A tryptophan near the amino terminus of the target, a carboxymuconolactone decarboxylase family protein from Pseudonocardiaceae bacterium YIM PH 21723, lies where two helices of an 84-residue minibinder converge. The binder's second helix follows a target helix rich in small side chains, while its third reaches toward the target's carboxy-terminal tail. All structures and binding effects described here are computed, not measured.

Target sequence: MTSSRFEWNTVQPEIGAAMVALSGAVKKAAADVGIDELLLHLIDIRASQLNGCAFCLDMHTREARKAGATDNHLLAVTTWQESPRFSAQERAVLALAEAVTTLGEGYVSDEVYAQAKAEFADDQVAVLIWRATVINSWNRIVLGSRTRIPASHLKD

Starting binder sequence: NLFRRIYRAFNRIIRVLRRRLREAADDDDVDEFVIIVRMIFRAQLYRRRFYNENSHLDPDFDPDDDDDDEDERDELQDLLGRYM

In silico complex, binder last:
Amino acid sequence: MTSSRFEWNTVQPEIGAAMVALSGAVKKAAADVGIDELLLHLIDIRASQLNGCAFCLDMHTREARKAGATDNHLLAVTTWQESPRFSAQERAVLALAEAVTTLGEGYVSDEVYAQAKAEFADDQVAVLIWRATVINSWNRIVLGSRTRIPASHLKD
Amino acid sequence: NLFRRIYRAFNRIIRVLRRRLREAADDDDVDEFVIIVRMIFRAQLYRRRFYNENSHLDPDFDPDDDDDDEDERDELQDLLGRYM
Repeated sequence: MTSSRFEWNTVQPEIGAAMVALSGAVKKAAADVGIDELLLHLIDIRASQLNGCAFCLDMHTREARKAGATDNHLLAVTTWQESPRFSAQERAVLALAEAVTTLGEGYVSDEVYAQAKAEFADDQVAVLIWRATVINSWNRIVLGSRTRIPASHLKD
Repeated sequence: NLFRRIYRAFNRIIRVLRRRLREAADDDDVDEFVIIVRMIFRAQLYRRRFYNENSHLDPDFDPDDDDDDEDERDELQDLLGRYM
């Protein structure tokens, strides 16, 4: 098991605090425009899977479970395209999370955007894209710093 | 001695702020949570700088004995992680 490199929260505390503030603003905006909390967790989980961020995946699967997600629902996220367990809204946010994370051919394509607009209001879609952006930033600083999963989370 | 007293004062401040952070999280008070996070991060940096500049004055002092224990650090990471 590799040791951490640096503490993201204390080496540059103003940057760390600004990142937390940005997360807070997105959390407030999501509540204000009526986005179901589970949808945000699905974005966080899928982005963290794609980026290989163990800390963020551990954290957001735990939060999703507290919000009512079942183990079968969470296990299916990595193969969501082939799974019947996801609603149209859930599929839209998972597609959006993948597009924002990978920025592959087509970047955030008109097709993925249209899928989101079929399920969500314009202000909701904006917040969903902001959430996908924020979790990707967290994945990167956590991976770069090698921030470790809290010890209490490793006690199964 | 004066070195230990100052170092321990940082630790007391950080512990008070951690209790307030938990309360803000429990109340879902996003604005208060963010304010307290900034205070904690600054206090932790200043404590580290103080130690780095002055630890030669007390070579027997072990910050691991005086700092937040594993459970307190673990709780902070859990609370912060909820906002990631």

Each round applies swaps to the baseline, the best binder so far. The first puts leucine in place of Phe41 and asparagine in place of Gln77, and predicted binding is reduced. On the second helix, Phe41 covers the target's Trp8, Asn9, Pro13, Gly16 and Ala17; leucine no longer reaches Trp8. On the third, Asn77 settles against the target's Phe55. The lost aromatic contact is a plausible cost, though neither swap is isolated.

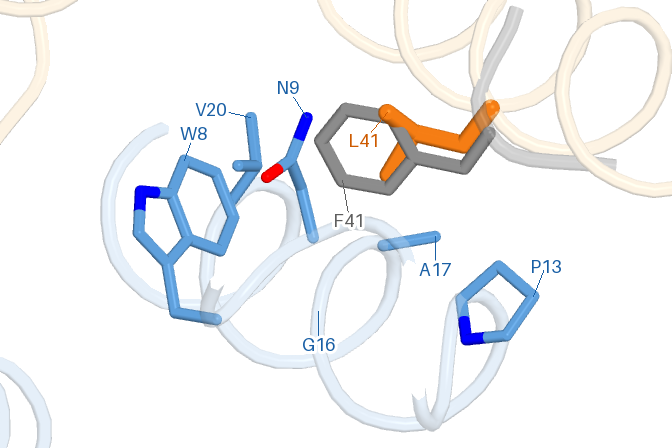
Leucine (new, orange) in place of Phe41 (old, gray), with target residues including Trp8 and Pro13 in blue. In every panel, a dashed line is a polar contact in that particular model; the description keeps to bonds found in a majority of the models.

Round two tries alanine in place of Asp31, tryptophan in place of Val37, valine in place of Arg42 and arginine in place of Gln77. Predicted binding is greatly reduced. Salt bridges from Asp31 and Arg42 to the target's Lys28 and Glu14 disappear. Trp37 spreads toward the target's Trp8 and Arg77 pairs with its Glu7, but these additions apparently do not compensate.

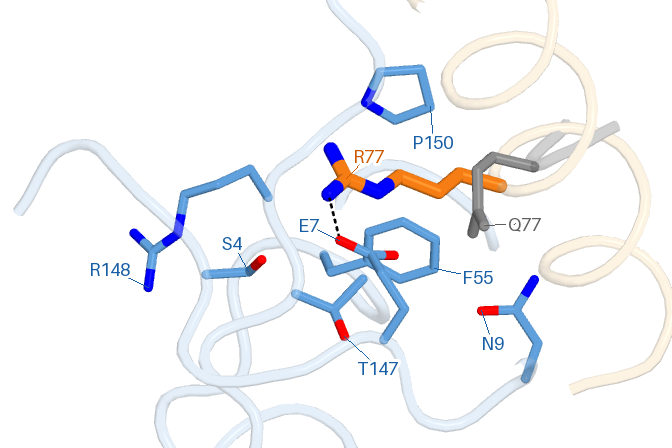
Arginine in place of Gln77, with target Glu7, Phe55 and Thr147.

With serine in place of Val30 and tyrosine in place of Phe33, round three sharply reduces predicted binding. Val30 rests on the target's Gly24, Lys27 and Lys28, whereas serine finds no lasting partner, and neighboring salt bridges to both lysines vanish. Either ring at position 33 meets the target's Val20, making the loss of nonpolar bulk at 30 the likelier cause.

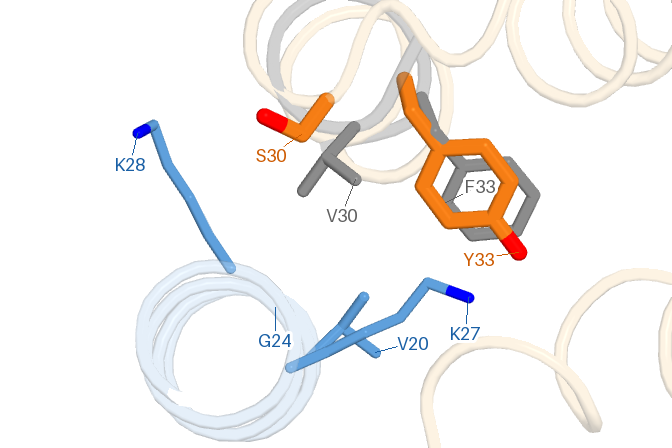
Serine in place of Val30 and tyrosine in place of Phe33, with target Val20, Gly24, Lys27 and Lys28.

Round four introduces leucine in place of Arg38, threonine in place of Phe41, tryptophan in place of Asp74 and isoleucine in place of Gln77. Predicted binding is again much reduced. Leu38 cannot form a salt bridge with the target's Glu14, and Thr41 gains a hydrogen bond to its Asn9 backbone but leaves its Trp8. Trp74 gives up hydrogen bonds to the target's Ala151 and Ser152. Any of these losses could contribute.

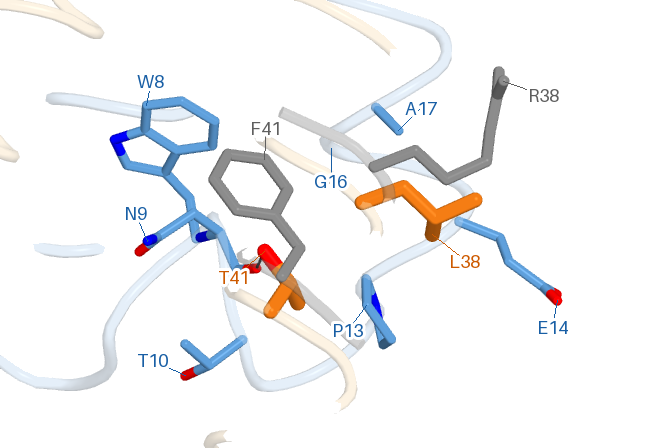
Threonine in place of Phe41 and leucine in place of Arg38, with target Trp8, Asn9 and Glu14.

In round five, leucine in place of both Val30 and Gln77 improves predicted binding. Leu30 stays against the target's Gly24 and Lys28, although the nearby salt bridges lapse. Leu77 lies against the target's Phe55 and Pro150, which glutamine only grazes, suggesting that these nonpolar rings prefer a hydrocarbon partner. Both swaps enter the baseline.

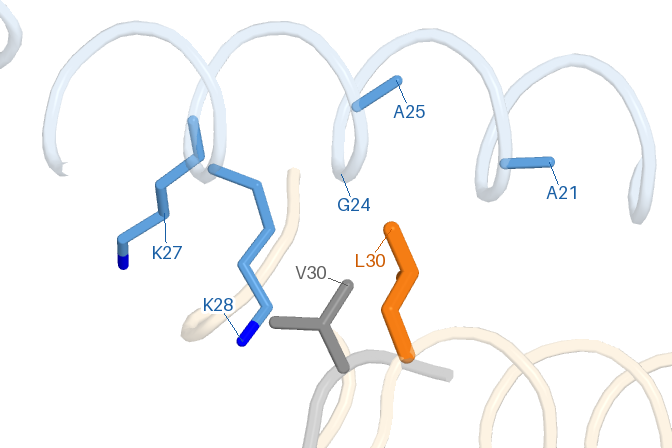
Leucine in place of Val30, with target Gly24, Lys27 and Lys28.

Round six combines phenylalanine in place of Val34, glutamine in place of Arg73, valine in place of Asp74 and phenylalanine in place of Leu80. The reduction in predicted binding is large. Phe34 covers more of the target helix, but Phe80 loses leucine's hold on the target's Trp8 and Val20. Positions 73 and 74 also surrender polar links to the target's Glu7, Arg148 and Ser152.

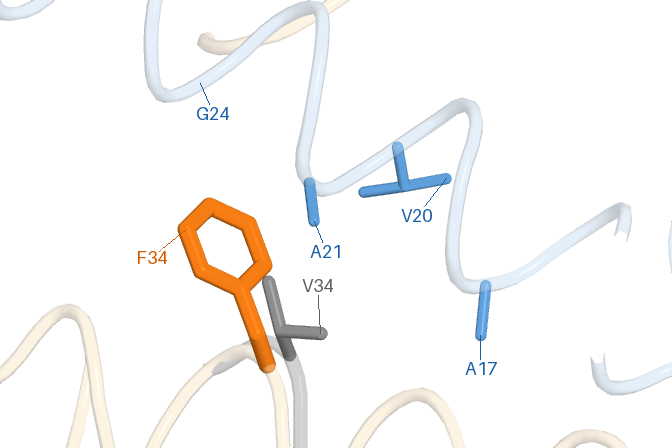
Phenylalanine in place of Val34, with target Val20, Ala21 and Gly24.

Round seven puts isoleucine in place of Leu30, leucine in place of Gln44, isoleucine in place of Leu45 and tyrosine in place of Leu77, reducing predicted binding. Ile45 shifts from the target's Pro13 to its Thr10, and Tyr77 adds a hydrogen bond to its Trp8. Positions 30 and 44 keep their partners. The contacts offer no clear explanation.

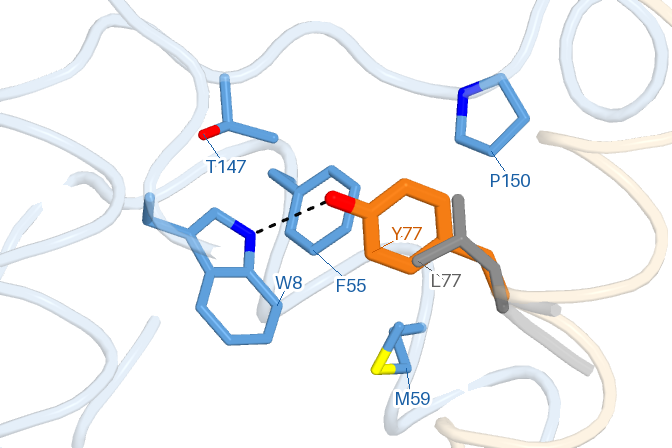
Tyrosine in place of Leu77, with target Trp8, Phe55 and Pro150.

Round eight brings asparagine in place of Leu45, valine in place of Leu77, serine in place of Gly81 and histidine in place of Arg82. Predicted binding is improved, and all four are carried forward. Asn45 adds a hydrogen bond to the target's Thr10 backbone. Ser81 meets the target's Met59 and hydrogen-bonds to its Glu63, both scarcely reached by glycine. Positions 77 and 82 retain their contacts. The new hydrogen bonds may help, but credit belongs to the group.

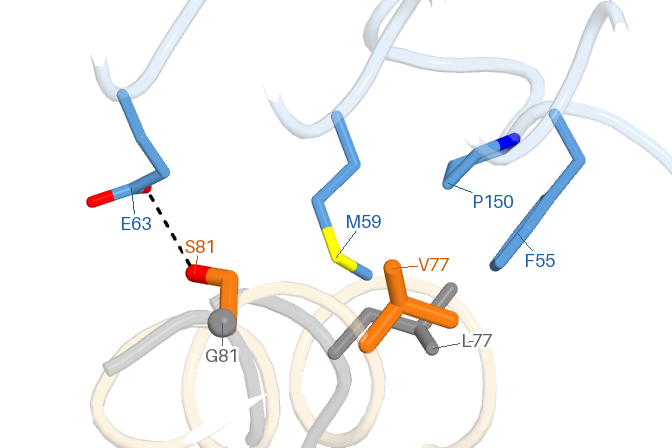
Valine in place of Leu77 and serine in place of Gly81, with target Phe55, Met59, Glu63 and Pro150.

Serine in place of Asn1, leucine in place of Arg48, glycine in place of Ser81 and lysine in place of His82 leave predicted binding essentially unchanged in round nine. Position 1 lies outside the interface, and Leu48 still meets the target's Thr10. Hydrogen bonds from 81 and 82 to the target's Glu63 and Lys27 go, while the binder's terminal backbone gains others to the target's Ser23. Ser81 thus seems dispensable in this combination, though the baseline keeps it.

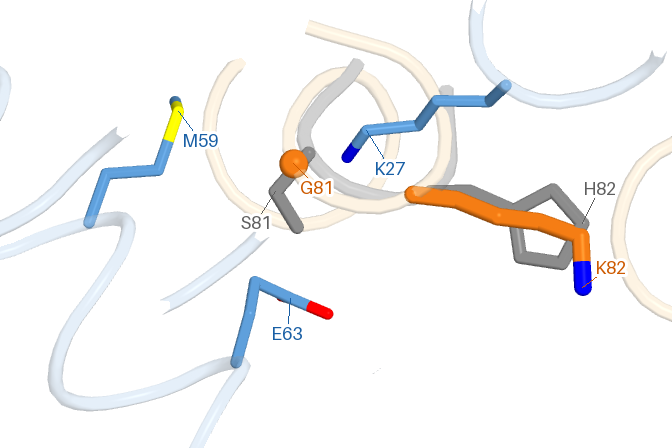
Glycine in place of Ser81 and lysine in place of His82, with target Lys27, Met59 and Glu63.

Round ten, with tyrosine in place of Asp74 and tryptophan in place of His82, greatly reduces predicted binding. Tyr74 touches the target's Ser152 but lacks aspartate's hydrogen bonds there and its contact with the target's Pro150. Trp82 preserves the backbone bond to the target's Lys27. This points tentatively to a poor fit for the ring at 74.

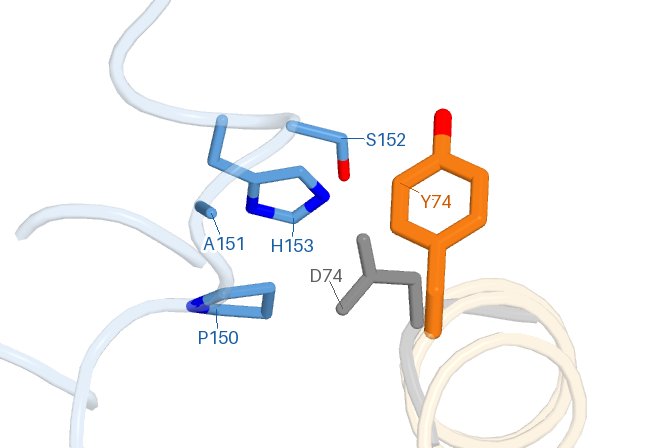
Tyrosine in place of Asp74, with target Pro150 and Ser152.

Round eleven pairs leucine in place of Val77 with phenylalanine in place of Tyr83, and predicted binding is reduced. Leu77 extends to the target's Met59, but Phe83 only brushes the target's Gly24 and Lys27, where tyrosine rests. The binder's Asp74 also loses part of its grip on the target's tail. Either swap could be responsible.

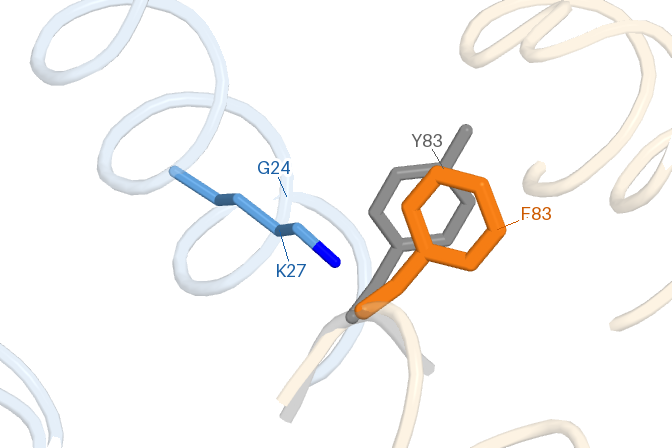
Phenylalanine in place of Tyr83, with target Gly24 and Lys27.

Round twelve uses tryptophan in place of both Phe41 and Arg73, methionine in place of Val77 and leucine in place of Met84. The result is reduced predicted binding. Trp41 trades the target's Ala17 for its Thr10, Trp73 spreads over its Phe55 and tail, and positions 77 and 84 keep their partners. Meanwhile the binder's Val37 leaves the target's Ala17 and Val20, so added bulk may disturb the seating of the second helix.

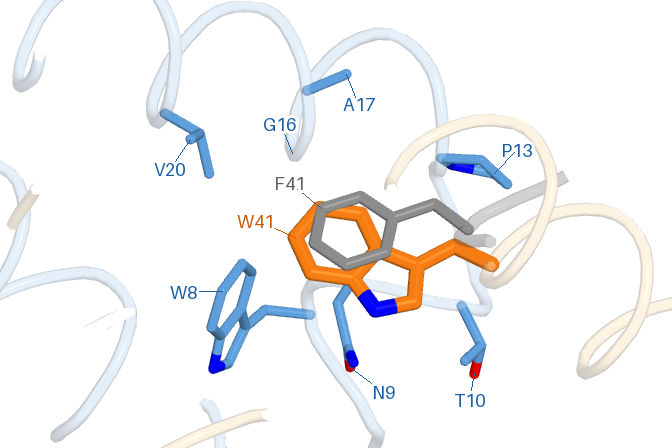
Tryptophan in place of Phe41, with target Trp8, Thr10, Ala17 and Val20.

With alanine in place of Asp65 and glutamate in place of Asp71, round thirteen leaves predicted binding about the same. Neither position, one in a loop and one on the third helix, engages the target before or after.

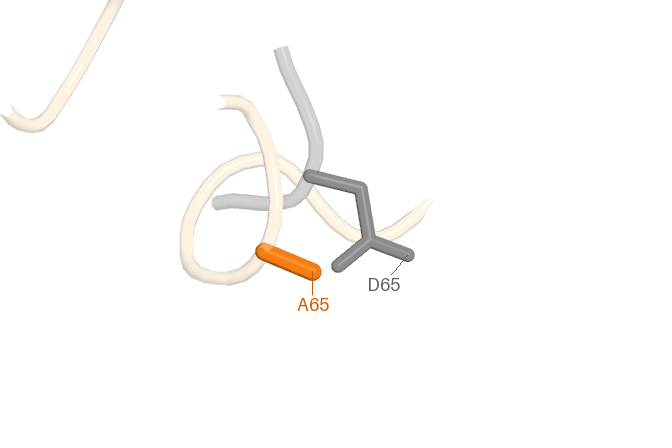
Alanine in place of Asp65, with no target residue near enough to draw.

Round fourteen tries arginine in place of Tyr46 and glutamine in place of Arg73. Predicted binding is effectively unchanged. Position 46 has no steady partner either way. Gln73 removes a positive charge near the target's Arg148, so that repulsion appears to cost little.

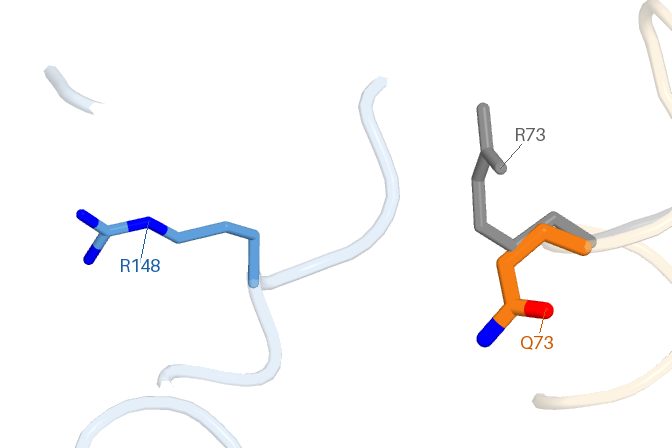
Glutamine in place of Arg73, with target Arg148.

In round fifteen, methionine in place of Arg48 and glutamine in place of Asp74 hold predicted binding roughly level. Methionine lies along the target's Thr10 and Val11, as arginine does. Gln74 stays against the target's Pro150 and Ser152 without aspartate's hydrogen bonds. Those bonds therefore seem inessential here, although a new one from the binder's Glu70 to the target's Ala151 backbone may compensate.

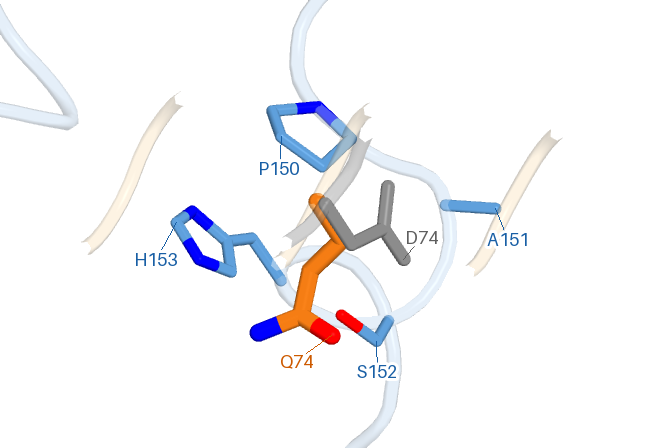
Glutamine in place of Asp74, with target Pro150, Ala151 and Ser152.

Round sixteen sets glutamate in place of Arg48 and phenylalanine in place of Tyr83, with no appreciable change in predicted binding. Despite the reversed charge, Glu48 still touches the target's Thr10. Phe83 this time stays on the target's Gly24 and forms a backbone hydrogen bond with it, so the missing hydroxyl alone probably does not explain round eleven.

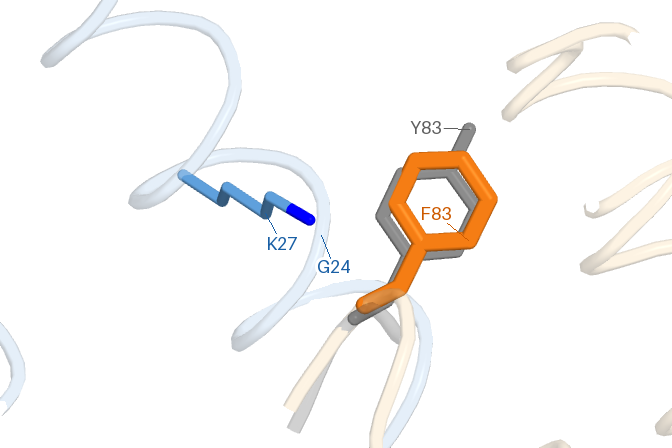
Phenylalanine in place of Tyr83, beside target Gly24 and Lys27.

The best design is the baseline from round eight, whose predicted binding is greatly improved over the start and whose interface is modelled with confidence. It carries leucine in place of Val30, asparagine in place of Leu45, valine in place of Gln77, serine in place of Gly81 and histidine in place of Arg82.

Final binder sequence: NLFRRIYRAFNRIIRVLRRRLREAADDDDLDEFVIIVRMIFRAQNYRRRFYNENSHLDPDFDPDDDDDDEDERDELVDLLSHYM

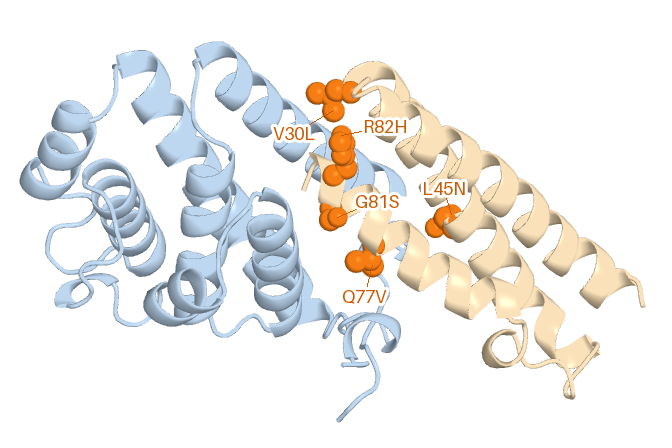
The final complex, with the target pale blue, the binder pale orange and side chains that differ from the start as orange spheres.

Because swaps always come in groups, the preferences of single positions remain inferences. On the binder's second helix, the predictions favor a nonpolar ridge of Leu30, Phe33, Val34 and Val37, with phenylalanine at 41 against the target's Trp8. Arginines at 38 and 42 pair with the target's Glu14, and amides at 44 and 45 bond to its Asn9 and Thr10. On the third helix and beyond, they favor a polar residue at 74, valine or leucine at 77 against the target's Phe55 and Pro150, leucine at 80, an aromatic ring at 83 and methionine at 84 beside the target's Trp138. Position 48 and sites outside the interface tolerate change. The predictions disfavor combinations that put serine at 30, replace Phe41, remove a salt bridge to the target's Glu14, make 74 hydrophobic or introduce larger aromatic side chains into the interface, even when these touch more of the target.